Q: The target is an Mtc1 family protein from Actinomycetes, with this sequence: MAWTWRFEKADGSETEPAVAPEEFPTQGDAESWIGEVWKELLEGGTDQVTLLDDGSKVYGPMSLHAQDGYEGENV

The starting binder is an antibody Fv with heavy and light variable domains: VH: QVQLVQSGAEVKKPGSSVKVSCKASGYSLSTSFMEWVRQAPGQGLEWMGIIFAPTQWTDYNQRFKGRVTITADESTSTAYMELSSLRSEDTAVYYCARYTYTHGPFIDLWGQGTLVTVSS VL: DIVMTQTPLSLSVTPGQPASISCRSSQSLLSSSGTNSLHWYLQKPGQSPQLLIYEASNRASGVPDRFSGSGSGTDFTLKISRVEAEDVGVYYCMQTRILPHTFGQGTKLEIK

A model of the two together, with the target as the first chain:
């Protein structure tokens, strides 16, 4: 029984993450991890992530790209 | 000192919009989620939505039917909640709240609240 | 949406006496890791809510040990072993298992 992230392309298909995936004992650990590594995941080709509790979706997909409504960020 | 400081009270007319600010100090917005919760006079707490500040990812309570927009600006350490098409039943105290995951996934810090009064 | 139901909606307690507040959820709040996404908040008169208990049974920093939380799945209880005047306010349970996050209706605690 483990908390995990599913790593996805923008179309929702699964992709291999640039950061080694982990299994977490708690939701807080999983959320702390994504807060630490989301930039490396994005740069490595992950577009969005979904949080799973023992395979069951908790929330997501959460886009790692800046959203359209925040115009202060340009690439 | 870790705190959330919100903008001051507002009086609005029906049909207008309000934008409440929430400035975080003593921590980085990138280390948590931010939630917005409101409380109508004499009533309980109502969850409005959540934001992951770095990417502006949001999820909203569908009860607001797209009237709520939550944003964040990491450069000023400030989150915002905008509620449009105001009605008298939107009169409430609006709170921003930090949803932390460093110690577990829950709200551990609240702003002081912002009273928004909607009256003709 | 997970519906949170608190009972009682109000209670009046003599100082030094115990108090108990129940919170029931329409769906289980228990994760596969054995934690419950159920939290208790106190809103004192004129103040913002403050965290008392997280994940059903853990006291937040600075919260006196007369406050305790228990329960799992769908049934949860907040207990105050000896009510003090500073405990006056409205108590809310909150679930963070799924979005949207939801609160109980609140329980107003008063001193006799």
């Amino acid at each position: 029984m483990a908390w995990t992230w599913r790593f996805e392309k923008a179309d929702g298909s699964e992709t291999e993450p640039a950061v080694a995936p982990e299994e977490f004992p708690t939701q807080g650990d999983a959320e702390s991890w994504i807060g630490e590594v989301w930039k490396e995941l994005l740069e490595g080709g992950t577009d969005q992530v979904t949080l799973l509790d023992d395979g069951s979706k908790v929330y997501g997909p959460m886009s790692l790209h800046a959203q359209d409504g925040y115009e202060g960020e340009n690439v | 000192q870790v705190q959330l400081v919100q903008s001051g009270a507002e009086v609005k007319k029906p049909g207008s919009s309000v934008k409440v600010s929430c400035k975080a100090s003593g921590y980085s917005l990138s280390t948590s989620f931010m939630e917005w919760v409101r409380q109508a006079p004499g009533q309980g707490l109502e969850w409005m939505g959540i934001i992951f500040a770095p990417t502006q990812w949001t999820d909203y309570n569908q009860r607001f039917k797209g009237r709520v927009t939550i944003t964040a600006d990491e450069s000023t350490s400030t989150a915002y909640m905008e509620l449009s098409s105001l009605r008298s039943e939107d009169t409430a105290v609006y709170y921003c709240a930090r949803y932390t995951y460093t110690h577990g996934p829950f709200i551990d810090l609240w702003g002081q609240g912002t009273l928004v009064t909607v009256s003709s | 949406d997970i519906v949170m139901t608190q009972t009682p909606l109000s209670l009046s307690v003599t100082p030094g006496q115990p108090a108990s507040i129940s919170c029931r959820s329409s769906q289980s709040l228990l994760s596969s890791s054995g934690t419950n996404s159920l939290h208790w908040y106190l809103q004192k008169p004129g103040q913002s809510p403050q965290l008392l208990i997280y994940e059903a049974s853990n006291r937040a920093s600075g919260v006196p040990d007369r406050f305790s939380g228990s329960g799992s799945g769908t049934d949860f209880t907040l207990k105050i072993s000896r009510v003090e005047a500073e405990d006056v306010g409205v108590y809310y349970c909150m679930q963070t298992r799924i979005l949207p996050h939801t609160f109980g209706q609140g329980t107003k605690l008063e001193i006799k």

Where does it sit on the target?

A: The site spans a helix from Gln27 to Trp38, strand residues including Trp3, Asp53 and Tyr59, and a loop carrying Met62 and Leu64. Numbering runs sequentially along each chain, without an antibody numbering scheme. All structures and binding effects here are computed predictions, not laboratory measurements.

Q: The first step pairs light Ser32→Asp with light Ser37→Asn. What do those serines touch?

A: Light Ser32 hydrogen-bonds to target Asp53 through both backbone and side chain, and rests against Met1 and Asp54. Light Ser37 has no consistent contact. The pair comes out behind in the prediction, with no reliable placement on the target. Repulsion between light Asp32 and the target's aspartates is plausible, but the two effects cannot be separated. The start remains the working design.

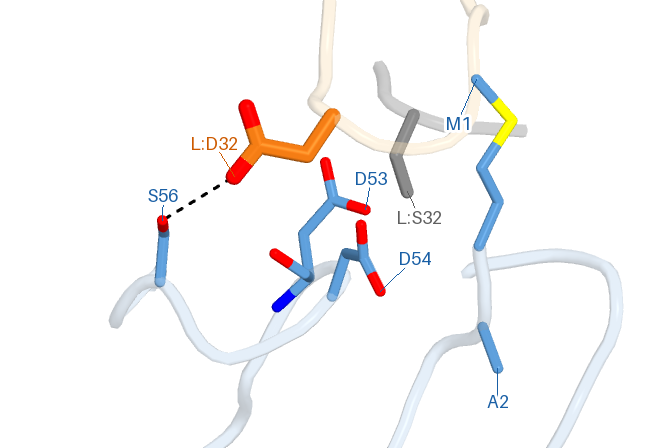
Light Ser32→Asp is shown near target Met1, Asp53 and Asp54, with the old side chain gray, the new one orange and target residues blue. Only one of the repeated predictions is pictured each time, with dashes for its possible hydrogen bonds; the discussion ignores those that don't recur across predictions.

Q: What about light Ser31→Asp, where the serine lies against target Trp3?

A: This is a better predicted binder and becomes the working design. The aspartate still lies against Trp3, while light Ser33 loses its hydrogen bond to that residue and heavy Tyr101 loses contact with target Gly28. These contacts do not explain the gain.

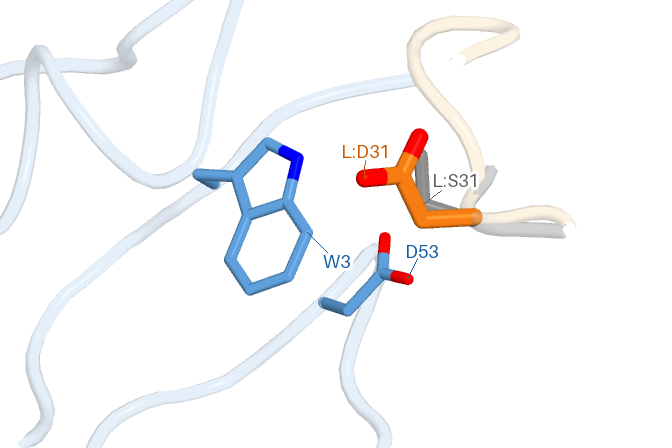
Light Ser31→Asp appears with target Trp3 and Asp53.

Q: Light Arg97 forms a salt bridge with target Asp53. What happens with light Arg97→Lys?

A: The modelled interaction gets weaker, so arginine stays. Lysine makes no salt bridge and only grazes target Val58. Positive charge alone seems insufficient: arginine's longer reach and broad guanidinium group probably let it meet the carboxylate.

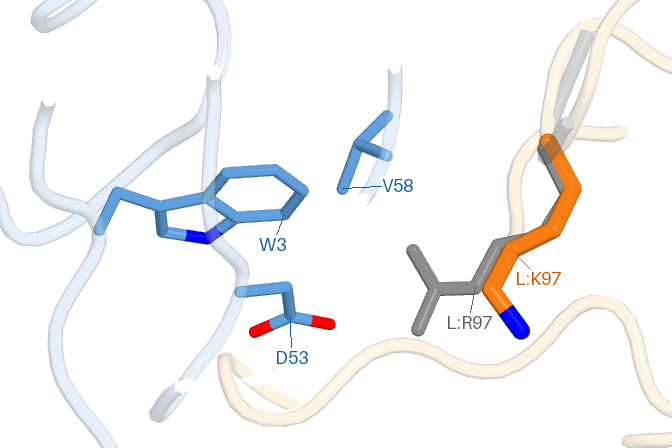
Light Arg97→Lys is drawn with target Trp3, Asp53 and Val58.

Q: And light Ser33→Asp?

A: In the working design, this serine only brushes target Trp3, Pro25 and Thr26. The variant underperforms in silico and is dropped. Yet the aspartate hydrogen-bonds to Trp3 and sits against Pro25 and Thr26, while heavy Phe33 gains contact with target Met62. Partly burying a charge, close to light Asp31, may cost more than those contacts return.

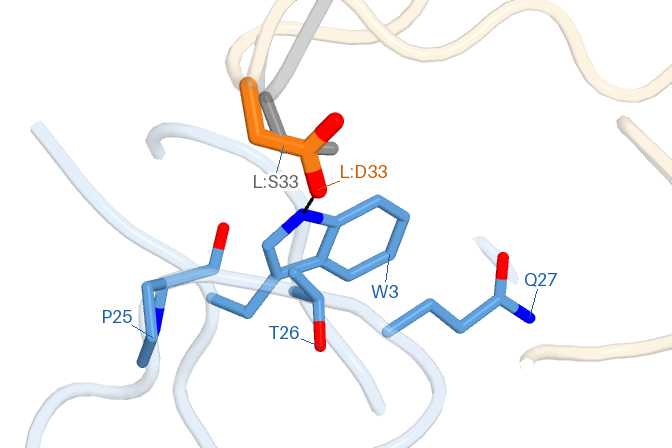
Light Ser33→Asp is shown beside target Trp3, Pro25 and Thr26.

Q: Heavy Phe52 rests on target Met62. How does heavy Phe52→Leu fare?

A: It is expected to be a weaker binder, so phenylalanine is kept. Leucine still reaches Met62, but heavy Thr55 loses its hydrogen bond to the backbone of target Ser63 and its contact with Leu64. The larger, flat ring may help seat this whole binder loop.

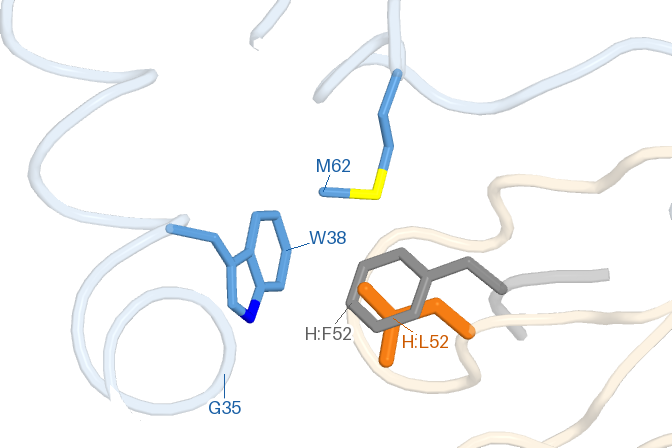
Heavy Phe52→Leu appears with target Gly35, Trp38 and Met62.

Q: What does heavy Trp57→Gln do?

A: The tryptophan lies against target Met62 and hydrogen-bonds to the backbone of Pro61. Its replacement comes out far behind in the prediction and is set aside. The resulting complex is too uncertain for contacts to be read. Glutamine can also donate a hydrogen bond, so the indole's broad surface and fixed shape are probably what it lacks.

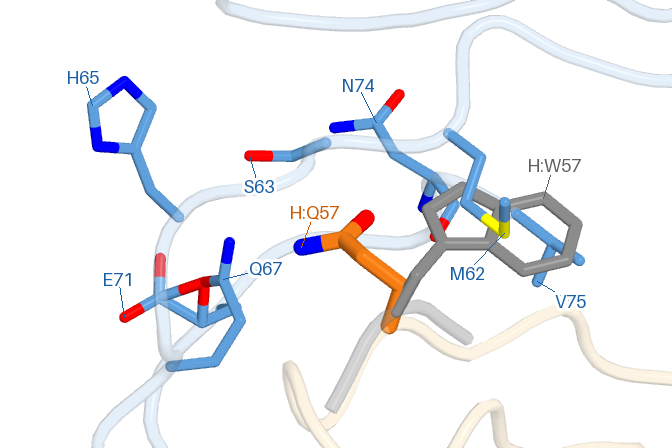
Heavy Trp57→Gln is drawn with target residues including Met62, Ser63 and His65.

Q: Heavy Tyr99 now only skims target Gln27 and Glu31. What follows from heavy Tyr99→Arg?

A: The modelled interaction gets stronger, and the substitution joins the working design. Arginine forms a salt bridge with Glu31, the likely source of the gain. Other contacts appear too: heavy Thr31 and Phe52 meet target Gly35, and heavy Phe33 meets target Met62.

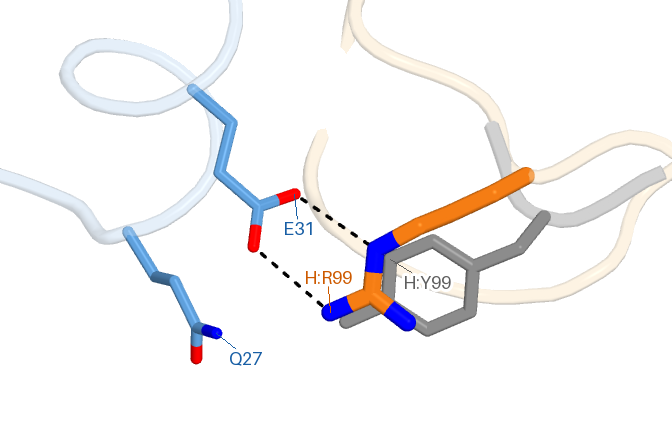
Heavy Tyr99→Arg is shown with target Gln27 and Glu31.

Q: How about heavy Thr55→Arg?

A: The threonine sits against target Trp38 and Leu64 and hydrogen-bonds to the Ser63 backbone. The variant is a poorer predicted binder and is not kept. Arginine retains the Trp38 and Leu64 contacts, adds target His65 and Ala66, and makes hydrogen bonds to the backbone at Leu64 and Gln67, while heavy Phe33 leaves target Met62. Despite its wider reach, a long charged side chain may be ill suited to this largely nonpolar patch.

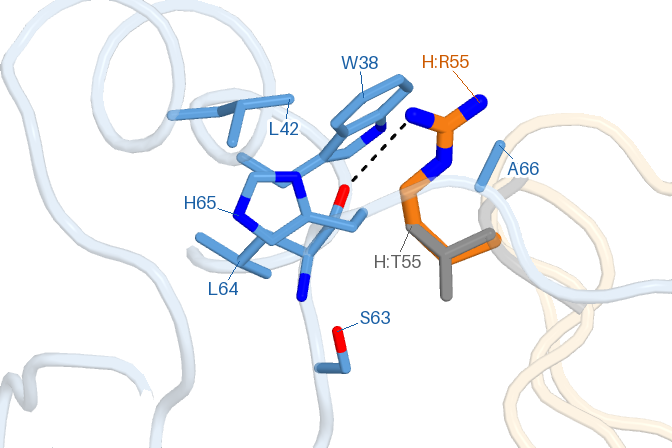
Heavy Thr55→Arg appears among target Trp38, Leu64, His65 and Ala66.

Q: The next step combines heavy Ser30→Gly and heavy Phe52→Leu. What changes?

A: Beforehand, the serine grazes target Trp38, and the phenylalanine contacts Gly35, Trp38 and Met62. The combination underperforms in silico, leaving the working design as it is. Glycine makes no lasting contact, and leucine keeps only Met62. Heavy Thr31 and Phe33 also lose their packing, and heavy Thr55 its hydrogen bond. This fits the earlier result for leucine alone, though glycine's flexibility may contribute.

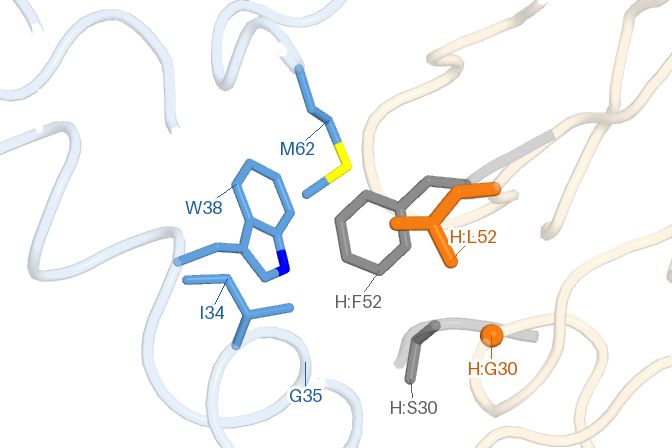
Heavy Phe52→Leu and Ser30→Gly are drawn with target Ile34, Gly35, Trp38 and Met62.

Q: Heavy Gly104 has marginal contact with target Gly28. What about heavy Gly104→Ser?

A: It comes out about level in the prediction, and glycine stays. Serine finds no regular partner on the target. Light Ser33 gains contact with target Thr26, while heavy Thr31 loses target Gly35. The added hydroxyl appears to offer little.

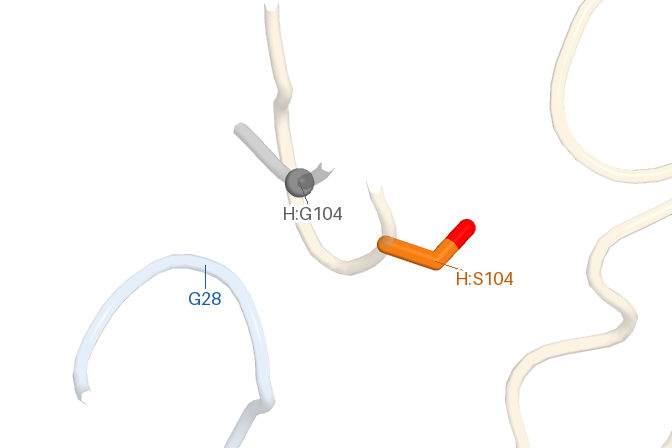
Heavy Gly104→Ser is shown near target Gly28.

Q: What happens with light Ser32→Leu?

A: The serine holds target Asp53 through backbone and side-chain hydrogen bonds and touches Asp54. With leucine, the design is expected to be a much weaker binder, so serine remains. Leucine contacts both aspartates and keeps the backbone bond, but its side chain cannot hydrogen-bond. Replacing a hydroxyl with nonpolar bulk beside these carboxylates probably accounts for the drop.

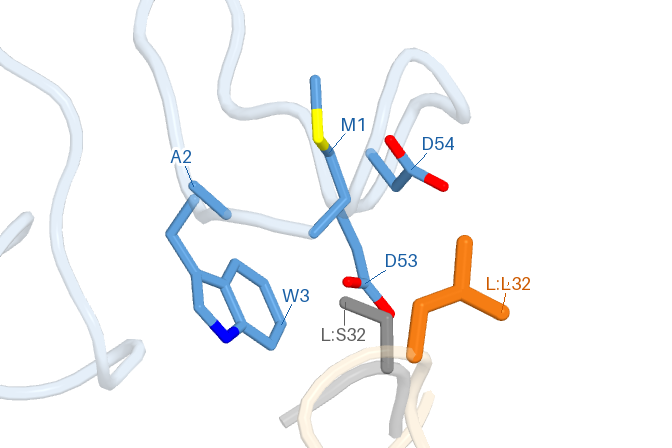
Light Ser32→Leu appears with target Met1, Trp3, Asp53 and Asp54.

Q: And heavy Trp57→Arg together with light Ser32→Arg?

A: The tryptophan engages target Pro61 and Met62, and the serine target Asp53 and Asp54. This variant is a far poorer predicted binder and is discarded. It has no dependable docked arrangement, and neither substitution can be blamed alone. Arginine might seem a match for the aspartates, but both original residues probably provide a fit that charge cannot replace.

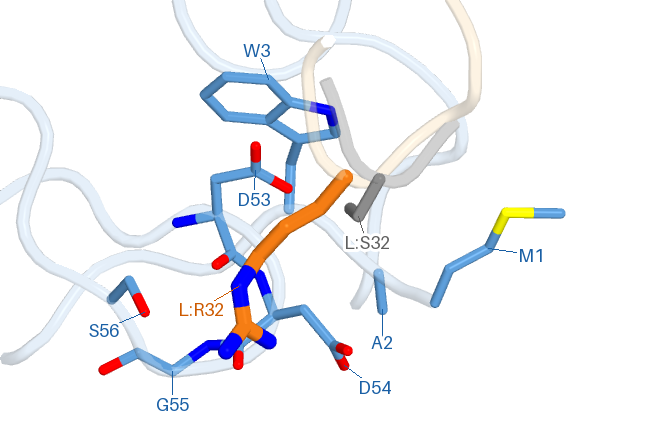
Light Ser32→Arg is shown near target Asp53 and Asp54, with the variant superimposed on the earlier design's pose.

Q: Light Leu99 leans on target Tyr59. How does light Leu99→Ile compare?

A: It comes out behind in the prediction, so leucine is retained. Isoleucine no longer keeps contact with Tyr59, although heavy Thr71 picks up target Gly69 elsewhere. The two side chains are the same size, but branching nearer the backbone may keep isoleucine from reaching the ring.

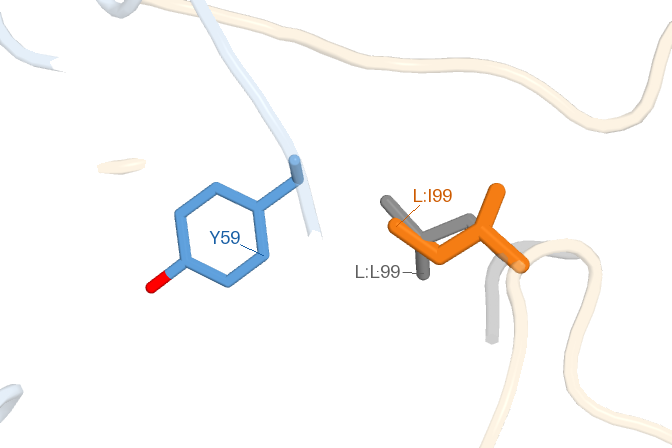
Light Leu99→Ile is drawn beside target Tyr59.

Q: What about heavy Thr55→Ile, given the threonine's contacts with target Trp38 and Leu64 and its bond to the Ser63 backbone?

A: This outperforms the working design in silico and is carried forward. Isoleucine gives up the hydrogen bond and nestles among target Trp38, Met62 and Leu64. Heavy Phe52 trades target Trp38 for Ile34, and heavy Thr31 and Phe33 lose target Gly35 and Met62, respectively. Taken with the arginine result, this suggests that compact nonpolar packing matters more here than hydrogen bonding.

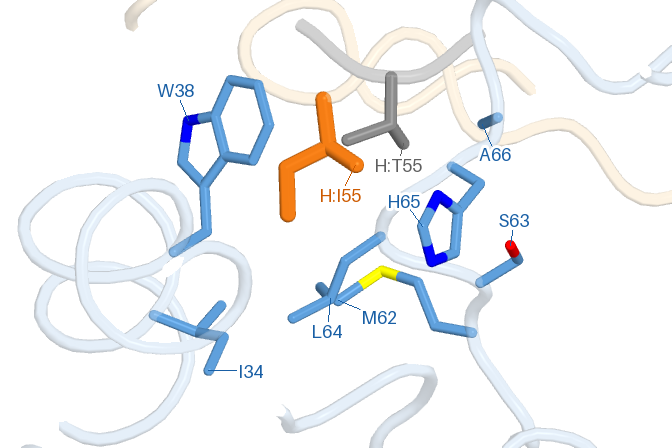
Heavy Thr55→Ile appears among target Ile34, Trp38, Met62 and Leu64.

Q: Heavy Arg99 has its salt bridge to target Glu31. What does heavy Arg99→Trp do?

A: The modelled interaction gets weaker, and arginine stays. Tryptophan rests against Glu31 but cannot pair with its charge. Both aromatic residues seen here trail arginine in the predictions, which points to the salt bridge as the useful feature.

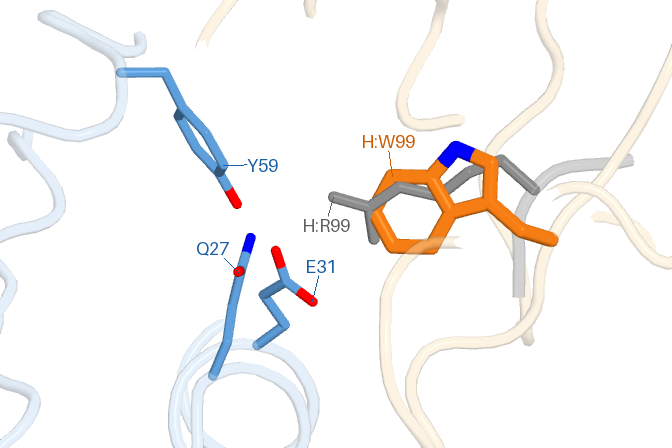
Heavy Arg99→Trp is shown with target Gln27, Glu31 and Tyr59.

Q: How does heavy Pro54→Lys fare alongside light Asp31→Ser?

A: The proline only brushes target Trp38, and the aspartate lies against target Trp3. The pair comes out ahead in the prediction, and both substitutions are kept. Lysine settles against target Gly35, while the restored serine maintains the Trp3 contact. Lysine may benefit from nearby target Glu36, though no salt bridge is seen. Aspartate was favored at light position 31 earlier, but neither substitution is tested alone in this background, so credit cannot be assigned.

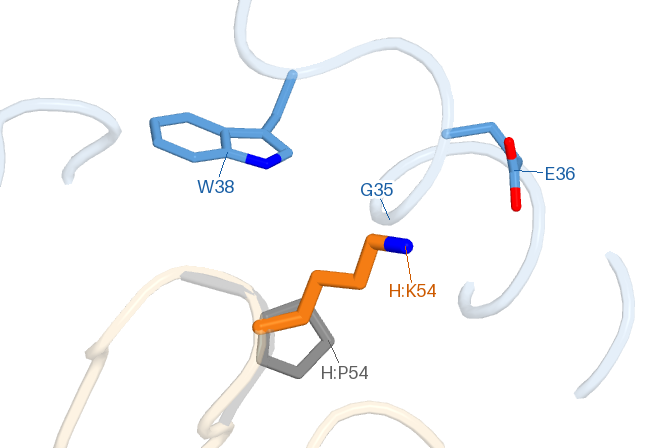
Heavy Pro54→Lys is drawn with target Gly35, Glu36 and Trp38.

Q: Which design is best overall?

A: The one from that step, a far better predicted binder than the start, with a confidently modelled interface. It carries heavy Pro54→Lys, Thr55→Ile and Tyr99→Arg, and its light chain is back to the starting sequence. It reads: VH: QVQLVQSGAEVKKPGSSVKVSCKASGYSLSTSFMEWVRQAPGQGLEWMGIIFAKIQWTDYNQRFKGRVTITADESTSTAYMELSSLRSEDTAVYYCARRTYTHGPFIDLWGQGTLVTVSS VL: DIVMTQTPLSLSVTPGQPASISCRSSQSLLSSSGTNSLHWYLQKPGQSPQLLIYEASNRASGVPDRFSGSGSGTDFTLKISRVEAEDVGVYYCMQTRILPHTFGQGTKLEIK

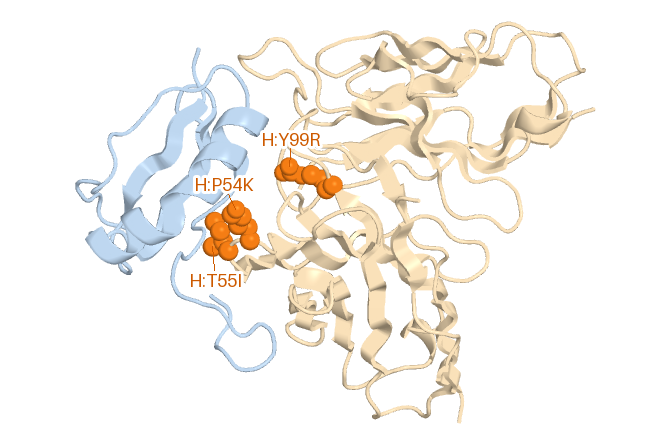
The whole final complex shows the target in pale blue and the binder in pale orange, with side chains that differ from the start as orange spheres.

Q: So what does this target want from a binder?

A: The predictions favor nonpolar cover over target Ile34, Trp38, Met62 and Leu64, supplied by aromatic heavy Phe52 and Trp57 and compact heavy Ile55. Light Leu99 has a suitable shape for target Tyr59.

They also favor arginine against two target acids: heavy Arg99 for Glu31, and light Arg97 for Asp53. Small, polar light Ser32 adds hydrogen bonds to that same aspartate. Heavy Lys54 is compatible with the target helix, though its own contribution is unresolved, and light position 31 accommodates serine or aspartate.

The largest predicted losses come with replacing heavy Trp57 or putting bulk at light position 32. The predictions also discourage leucine at heavy 52, arginine at heavy 55, aromatics at heavy 99 and aspartate at light 33. Even the conservative swaps to lysine at light 97 and isoleucine at light 99 fall behind, suggesting that this site needs the appropriate reach and shape as well as matching chemistry.